# Swaps in an antibody Fv directed at a GIY-YIG domain

The target was a bacterial GIY-YIG domain-containing protein, and the sequence shown may be just one domain of it. Its site combined a largely helical stretch rich in arginine, lysine and tryptophan with a neighboring aromatic patch.

Target sequence: MKLMKIFYVYILASKKDGFLYTGLTSDLPKRIWEHKEGVAEGHTKSYSIKRLVYYEIHDTFEQAEIREKRIKRWRREWKDRLVEERNPEWNDLYSEICK

Starting Fv: VH: EVQLVESGGGLVQPGGSLRLSCAASGFTFSKNVMNWVRQAPGKGLEWVGEIPAKAFGGTTHYAESVKGRFTISRDDSKNSLYLQMNSLKTEDTAVYYCAREKGPYDDSDDYIDGLDPWGQGTTVTVSS VL: DIVMTQTPLSLSVTPGQPASISCKSSQSLLLLGEDSFVNWVLQKPGQSPQRLIYEVSNRASGVPDRFSGSGSGTDFTLKISRVEAEDVGVYYCMQSGFSPTFGQGTKLEIK

Predicted complex (target, then binder):
């Protein structure tokens, strides 16, 4: 049980009405730290996309990958709705996942 | 084989009402977001509104120009989309198209954005 | 709302010559992430609109390879490498990453 790997599908935002990024990782605290420190290359670095606004857990990589690909293709309204169902204030959830 | 057929257009006076229908075939209607788009004579395309697939919830959305006057509905058992138009104005004169948008609920690996297919259109004329 | 602005609004082209249509969005479509949701739609005379290009650069089924799309962020382009008589009509860009909005249209005519 505790040896089972889990996978996170997550959304970062620069701000509520700002730029978004959807990602997949097996180590959410480390991955978000990489985004916040600017060591992750690409879109999130270029647009300062650092606030963790949403995450969900999957039991397998395949489930997480399918979900990530679907969310990436969602238009903005659907992504906003997903975030706001559990995080209506668009708070940064990073301290929460770090304990 | 994939078809959308609009009907219900006609001549109506300002202030009147009209209900358009769109019959769908050749795809799983209930899994798709449906849209109404209109085109006034000699003008470009204008999005009117959308109704999401029931499986993913969400609200019907409307262009500001029709909000409060138009209502979009669907009947998945009949593969039908509707546009109820109330308080019609002369500027609502247009050809009205229905168009399919594959939405976030579709579990196909080939999710493709945009509007496809489009119907052939039905003409609404609002005139004294 | 995202405003899509097309230039030019009218083109008159000699058969066999290239054509290019520009579309600019009022906000960066990278607000959705790395993917851009820009489509090109063609309405031939007397016909319903039909999808030509989706996801910026992908041709819809049956669309000749003389049509190509490109762009990112706010700037998008449709190119026709060699215009043919059957290409006449009005070309619209549209974004589908938010509630759909269309450019004003570009009327393509043969000179």
């Amino acid at each position: 049980m505790k040896l089972m790997k889990i996978f996170y599908v997550y959304i970062l935002a620069s701000k509520k009405d700002g730029f978004l990024y959807t990602g997949l990782t097996s180590d959410l605290p480390k991955r978000i730290w990489e985004h916040k420190e600017g060591v992750a290359e690409g879109h999130t670095k270029s647009y300062s996309i650092k606030r963790l606004v949403y995450y969900e857990i999957h039991d397998t990589f395949e489930q997480a990958e399918i979900r990530e690909k679907r969310i990436k293709r969602w238009r903005r309204e659907w992504k906003d709705r997903l975030v706001e169902e559990r995080n209506p204030e668009w708070n940064d959830l990073y301290s929460e996942i770090c304990k | 084989e994939v078809q959308l057929v609009e009907s219900g257009g006609g001549l109506v006076q300002p202030g009147g009402s009209l209900r358009l229908s769109c019959a769908a075939s050749g795809f799983t209607f209930s899994k798709n977001v449906m849209n109404w788009v209109r085109q006034a004579p000699g003008k470009g395309l204008e999005w009117v509104g959308e109704i999401p697939a029931k499986a993913f919830g969400g609200t019907t959305h409307y262009a500001e120009s029709v909000k409060g006057r138009f209502t979009i509905s669907r009947d998945d058992s009949k593969n039908s989309l509707y546009l109820q138009m109330n308080s019609l104005k002369t500027e609502d004169t247009a050809v009205y198209y229905c168009a399919r948008e594959k939405g976030p609920y579709d579990d196909s690996d080939d999710y493709i954005d945009g509007l496809d297919p489009w119907g052939q259109g039905t003409t609404v004329t609002v005139s004294s | 709302d995202i405003v899509m602005t097309q230039t030019p609004l009218s083109l008159s082209v000699t058969p066999g010559q290239p054509a290019s249509i520009s579309c600019k969005s009022s906000q960066s479509l990278l607000l959705l992430g790395e993917d851009s949701f820009v489509n090109w739609v063609l309405q031939k005379p007397g016909q319903s609109p039909q999808r030509l290009i989706y996801e910026v650069s992908n041709r819809a089924s049956g669309v000749p390879d003389r049509f190509s799309g490109s762009g990112s962020g706010t700037d998008f382009t449709l190119k026709i490498s060699r215009v043919e008589a059957e290409d006449v009509g009005v070309y619209y860009c549209m974004q589908s990453g938010f509630s759909p909005t269309f450019g004003q249209g570009t009327k393509l005519e043969i000179k």

All structures and outcomes here were computed predictions, and none was measured in a laboratory. Binder residues are marked VH or VL, and unmarked residues belong to the target. Numbering runs sequentially along each chain rather than following an antibody scheme. Each trial was built on the current lead, the best design up to that point, and only improvements were carried forward.

## Trial 1: VL p.Pro100Asp

VL Pro100, in CDR-L3, only grazed Arg75. Compared with the current lead, the aspartate variant was predicted to bind worse. No reliable pose emerged, but proline may have supported a loop shape that mattered more than an added charge.

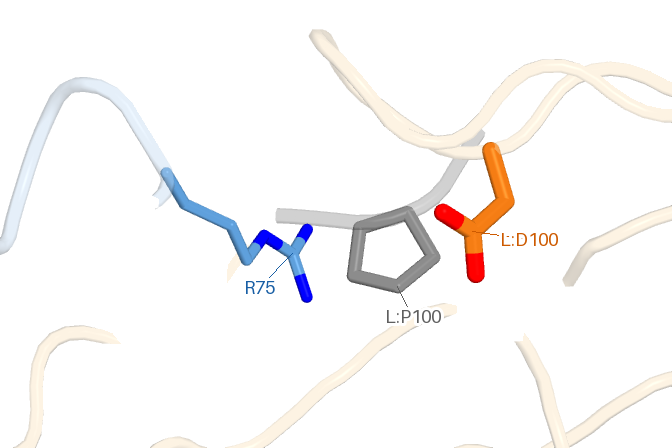
VL p.Pro100Asp beside Arg75, with the old side chain gray, the new one orange and the target blue. Here and below, any dashes link polar atoms that lie close in one sampled model; only those that persist from model to model count as bonds in the text.

## Trial 2: VL p.Glu34Tyr

VL Glu34, in CDR-L1, rested against Tyr21 and His43. Tyrosine, when placed in the current lead, shifted predicted binding unfavorably. Its placement was uncertain, though a bulky neutral ring plausibly suited this basic site less than a carboxylate.

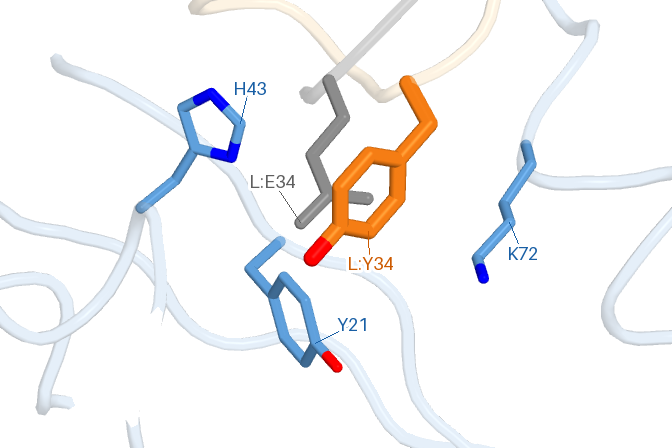
VL p.Glu34Tyr with Tyr21, His43 and Lys72.

## Trial 3: VH p.Asp110Gln + VL p.Leu31Trp

VH Asp110, in CDR-H3, brushed Arg73. VL Leu31, in CDR-L1, lay against Gly18 and Phe19 and made a backbone hydrogen bond to Arg76. Of the current lead and the variant, the better predicted binder was the lead. No dependable pose resulted. Tryptophan may have been too large, but neither swap was tested alone.

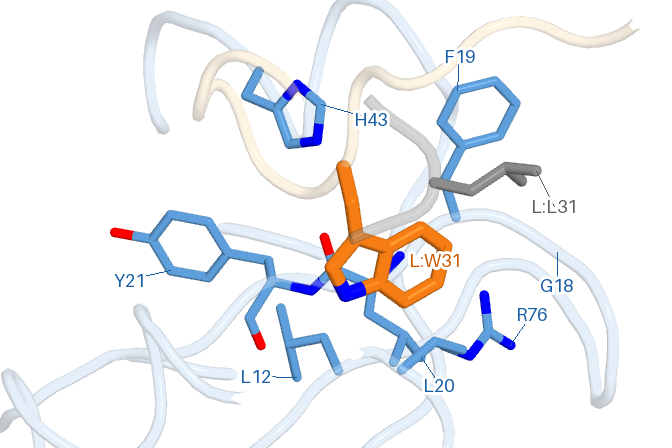
VL p.Leu31Trp overlaid on the earlier pose, with Gly18, Phe19, His43 and Arg76.

## Trial 4: VL p.Gly33Asn

VL Gly33, in CDR-L1, lightly touched Leu20 and His43. With asparagine in its place, the Fv was expected to bind more loosely. The pose was unresolved, and the amide perhaps cost backbone freedom without offering enough in return.

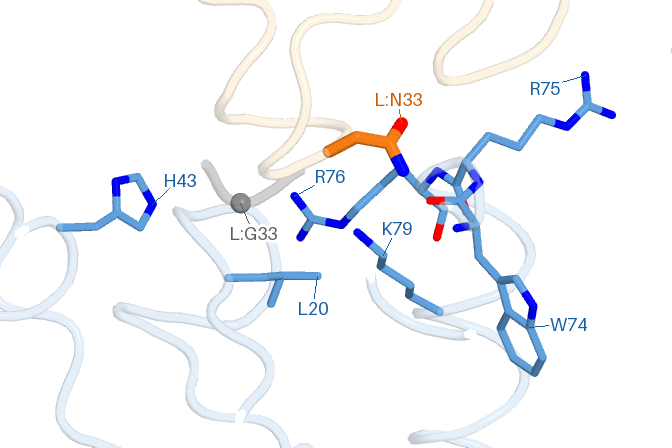
VL p.Gly33Asn overlaid on the earlier pose, with Leu20, His43 and Lys79.

## Trial 5: VL p.Gly33Asp + VL p.Phe98Thr

VL Gly33 still skimmed Leu20 and His43, while VL Phe98, in CDR-L3, leaned on Arg76. Predicted binding went up, and both swaps entered the current lead.

VL Asp33 nestled against Tyr21, hydrogen-bonded to the backbone and side chain of Thr22, and formed salt bridges with Lys72 and Lys79. VL Thr98 scarcely reached Arg75. Elsewhere, VL Glu34 gained a salt bridge to Lys72 and VH Asp113 one to Arg73. VH Asp106 gained a backbone hydrogen bond to Arg70, while VH Tyr111 lost one to Arg73. Charge pairing could explain why aspartate fared differently from asparagine, although the gain belonged to the two swaps together.

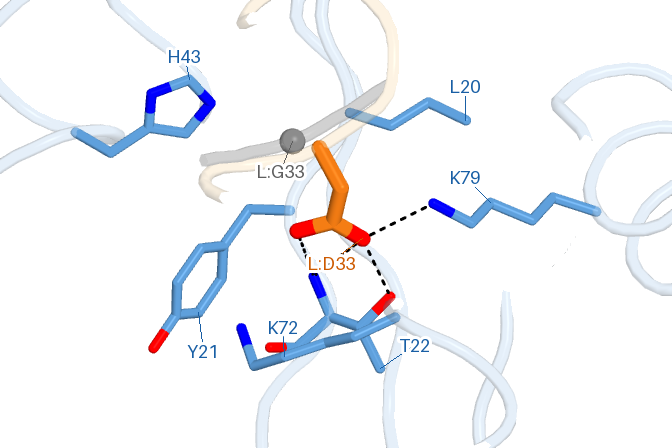
VL p.Gly33Asp with Tyr21, Thr22, Lys72 and Lys79.

## Trial 6: VL p.Leu31Pro + VL p.Thr98Phe

VL Leu31 contacted Gly18, Phe19 and Arg76, and VL Thr98 grazed Arg75. Against the current lead, the pair came out worse in predicted binding. The variant could not be placed reliably. Proline lacks an amide hydrogen and restricts the backbone, so it may have disturbed the bond to Arg76, but the restored phenylalanine could also have contributed.

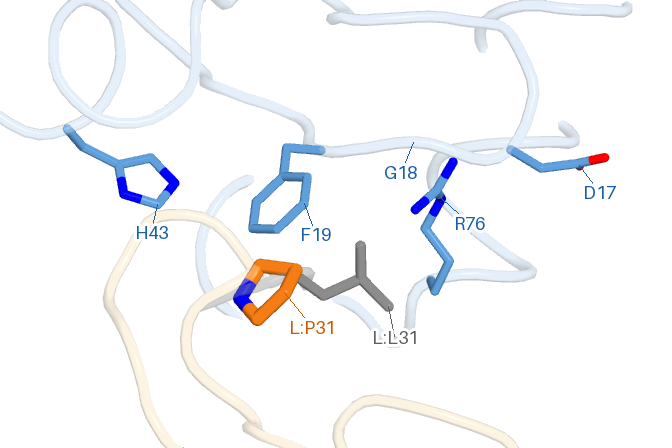
VL p.Leu31Pro with Gly18, Phe19 and Arg76.

## Trial 7: VL p.Asp35Trp + VL p.Thr98Tyr

VL Asp35, in CDR-L1, formed a salt bridge with Arg73, while VL Thr98 hardly met Arg75. Placed in the current lead, the two aromatics shifted modelled binding unfavorably. Their contacts were uncertain, and either lost charge or added bulk could have been responsible.

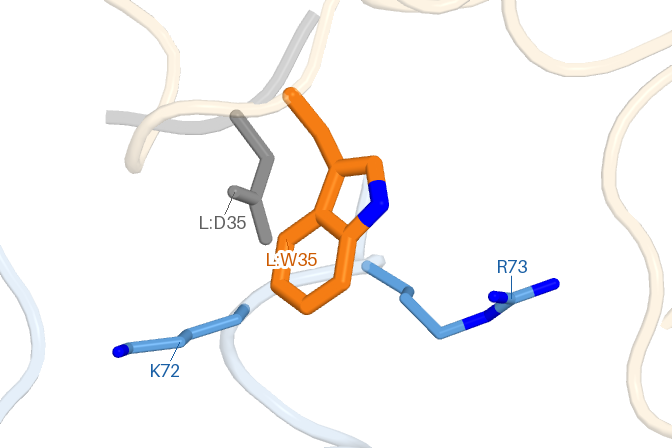
VL p.Asp35Trp with Lys72 and Arg73.

## Trial 8: VH p.Glu50Lys

VH Glu50, in CDR-H2, paired with Arg75 but also sat near the like-charged Glu77. Of the two designs, the current lead was by far the better predicted binder. The variant had no trustworthy pose. Repulsion from Arg75 probably outweighed any attraction between lysine and Glu77.

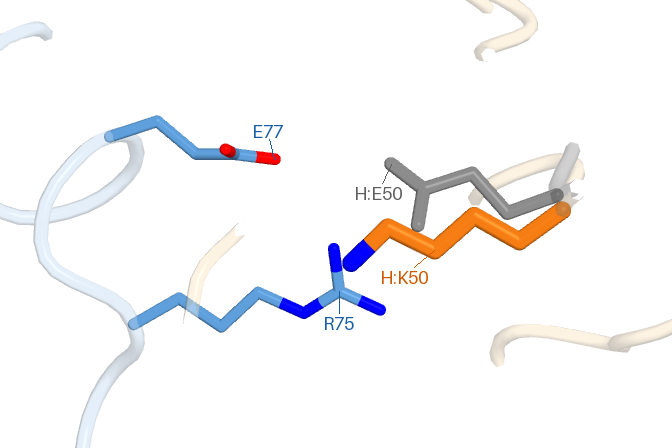
VH p.Glu50Lys overlaid on the earlier pose, with Arg75 and Glu77.

## Trial 9: VL p.Gly97Trp

VL Gly97, in CDR-L3, shared a backbone-to-backbone hydrogen bond with Arg76. Once tryptophan was introduced, the Fv was predicted to bind far more loosely. No clear pose emerged, but such a close backbone approach likely left no room for an indole ring.

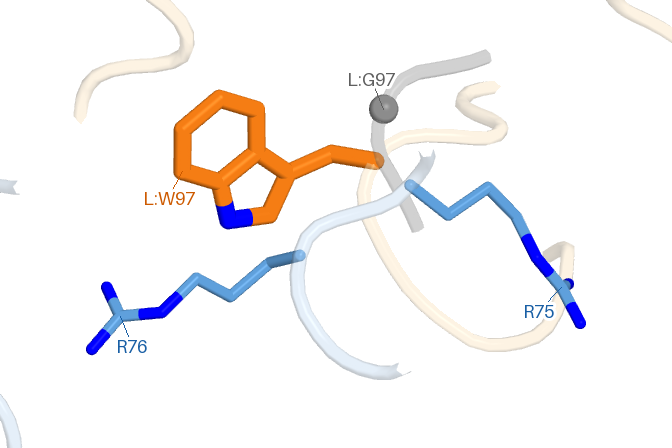
VL p.Gly97Trp with Arg75 and Arg76.

## Trial 10: VH p.Asp113Ser

VH Asp113, in CDR-H3, held a salt bridge with Arg73. Computed binding rose with serine, and the swap joined the current lead. VH Ser113 only brushed Arg73, while VL Phe37 gained contact with Trp74. These contacts did not fully explain the gain, though other acidic residues near Arg73 may have made the bridge dispensable.

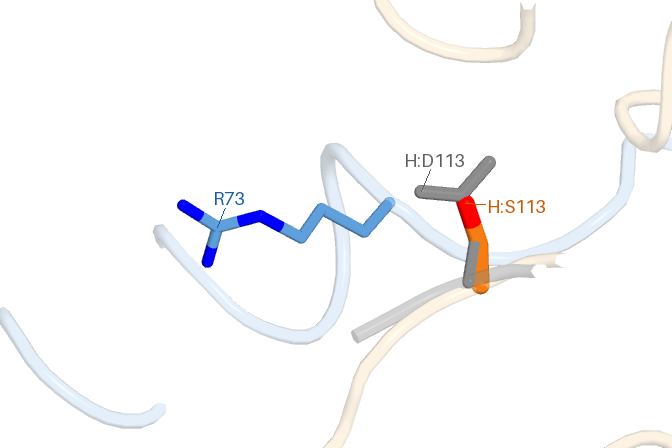
VH p.Asp113Ser with Arg73.

## Trial 11: VL p.Asp33Pro

VL Asp33 lay against Tyr21 and Lys72, hydrogen-bonded to Thr22 and paired with Lys79. Relative to the current lead, predicted binding with proline was far worse. The pose was uncertain, but proline could supply neither the charge nor the side-chain hydrogen bonds, and it may also have bent the loop.

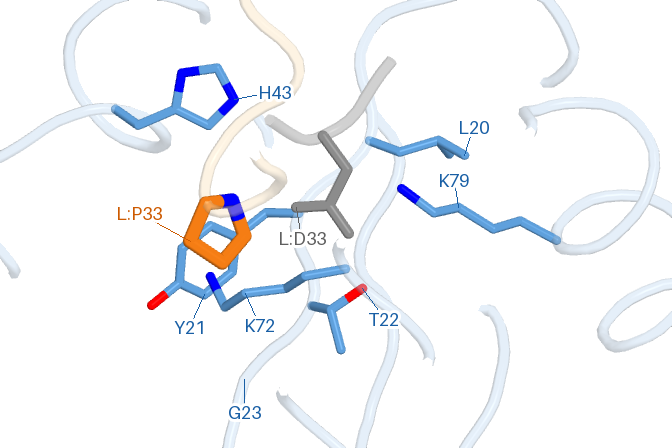
VL p.Asp33Pro overlaid on the earlier pose, with Tyr21, Thr22, Lys72 and Lys79.

## Trial 12: VL p.Ser36Leu

VL Ser36, in CDR-L1, had no consistent contact with the target. Leucine, when placed in the current lead, produced a large favorable shift in predicted binding and was kept. It settled against Lys72 and Arg73, while VL Leu30 lost a backbone hydrogen bond to His43. Lysine and arginine carry their charges on long hydrocarbon stems, which leucine probably covered while leaving the tips free for salt bridges.

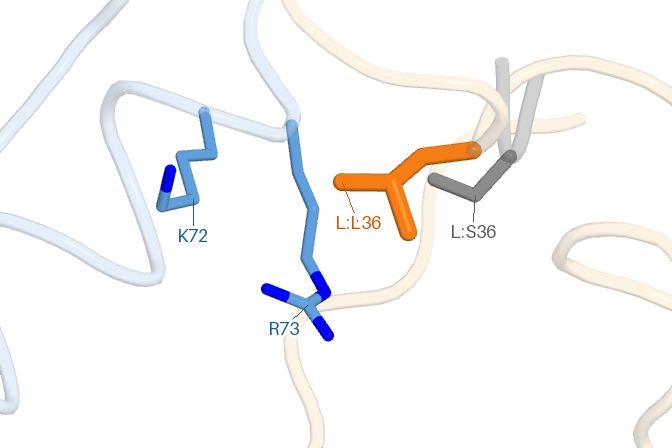
VL p.Ser36Leu with Lys72 and Arg73.

## Trial 13: VH p.Ser113Tyr

VH Ser113 made only glancing contact with Arg73. Between the tyrosine variant and the current lead, the prediction strongly favored the lead. The ring did rest on Arg73, but Arg70 lost its backbone hydrogen bonds with VH Asp106 and VH Ser108 and its packing with VH Tyr111. The extra bulk seemingly displaced CDR-H3.

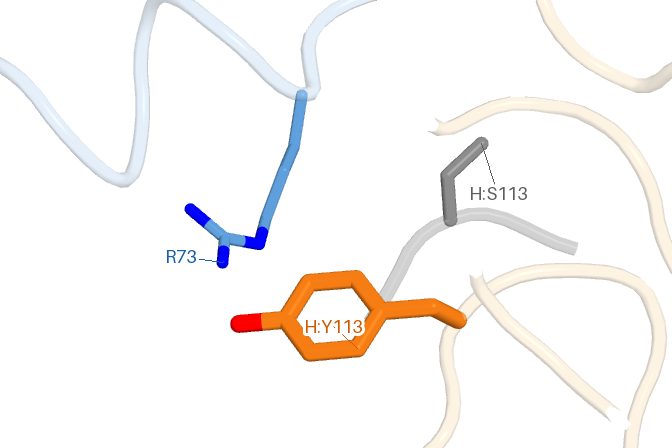
VH p.Ser113Tyr with Arg73.

## Trial 14: VL p.Leu30Lys

VL Leu30, in CDR-L1, sat among Phe19, His43 and Tyr47. With lysine there, the Fv was expected to bind much more loosely. Lysine touched the same residues, and VH Tyr111 lost its packing against Arg70. The likely cost was partly burying a positive charge in an aromatic patch on an already basic target.

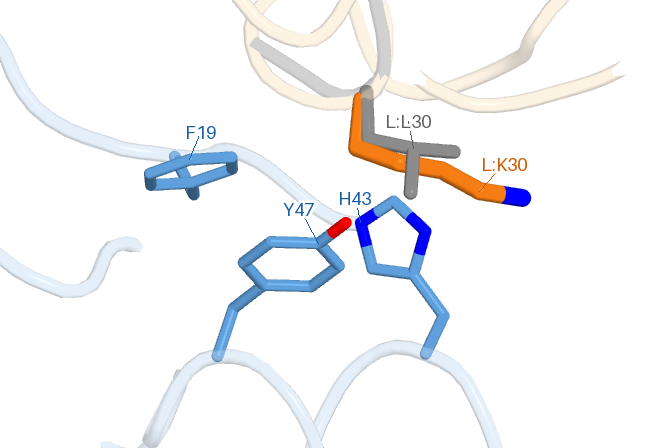
VL p.Leu30Lys with Phe19, His43 and Tyr47.

## Trial 15: VL p.Asp33Gly + VL p.Glu34Leu

VL Asp33 made polar contacts with Thr22, His43 and Lys79, while VL Glu34 paired with Lys72. Predicted binding fell steeply. No reliable pose remained. Removing both carboxylates probably left the lysines without partners, although each swap's share was unknown.

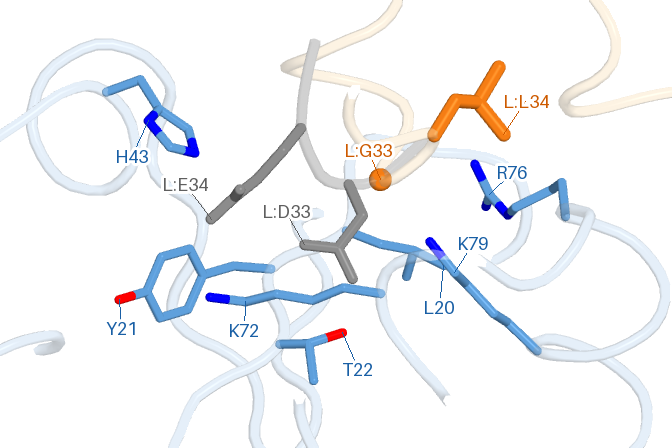
VL p.Asp33Gly + VL p.Glu34Leu with Thr22, His43, Lys72 and Lys79.

## Trial 16: VL p.Leu31Tyr + VL p.Phe37Pro

In CDR-L1, VL Leu31 contacted Gly18, Phe19 and Arg76, and VL Phe37 lay against Arg73 and Trp74. Set against the current lead, the variant was predicted to bind far worse. Its contacts could not be assigned. Crowding by tyrosine, loss of the phenyl ring or distortion by proline might each have contributed.

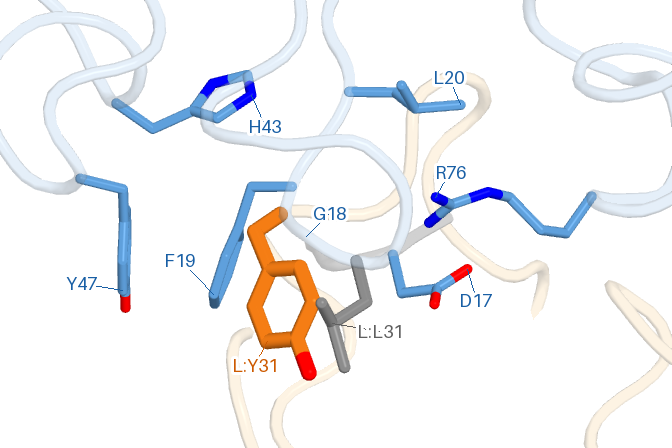
VL p.Leu31Tyr overlaid on the earlier pose, with Gly18, Phe19, Tyr47 and Arg76.

## The final design

The best design came from trial 12 and carried VH p.Asp113Ser + VL p.Gly33Asp + VL p.Ser36Leu + VL p.Phe98Thr. Its interface was modelled with confidence, and it was predicted to bind far better than the starting Fv.

Final Fv: VH: EVQLVESGGGLVQPGGSLRLSCAASGFTFSKNVMNWVRQAPGKGLEWVGEIPAKAFGGTTHYAESVKGRFTISRDDSKNSLYLQMNSLKTEDTAVYYCAREKGPYDDSDDYISGLDPWGQGTTVTVSS VL: DIVMTQTPLSLSVTPGQPASISCKSSQSLLLLDEDLFVNWVLQKPGQSPQRLIYEVSNRASGVPDRFSGSGSGTDFTLKISRVEAEDVGVYYCMQSGTSPTFGQGTKLEIK

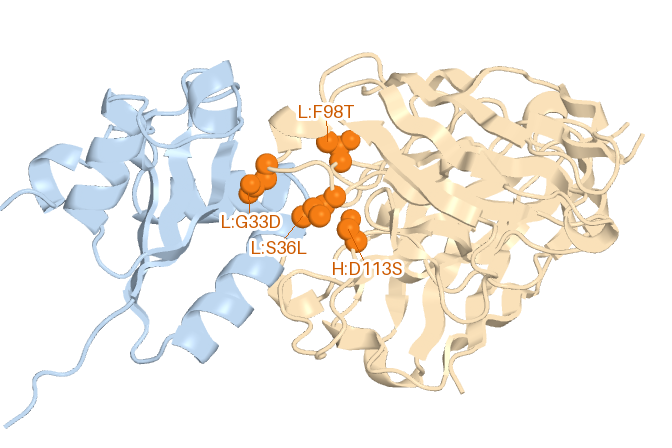
The final complex, with the target pale blue, the binder pale orange and side chains that differ from the start as orange spheres.

## What this target wants from a binder

The predictions favored acidic side chains facing particular basic residues: VL Asp33 at Lys79 and neighboring Thr22, VL Glu34 at Lys72, and VH Glu50 at Arg75. VH Glu101 and VL Glu55 also paired with Arg75 and Arg73, respectively, but were never varied.

They also favored nonpolar packing, with VL Leu36 along Lys72 and Arg73 and VL Leu30 in the aromatic patch. VL Leu31 on Phe19 and VL Phe37 on Trp74 fitted this pattern, though they were changed only in paired swaps. Small residues were preferred at VL Gly97 and VH Ser113, the latter even at the cost of a salt bridge.

The predictions argued against lysine in place of VH Glu50 or VL Leu30, large rings at the two small positions, new prolines in CDR-L1, and aspartate in place of VL Pro100.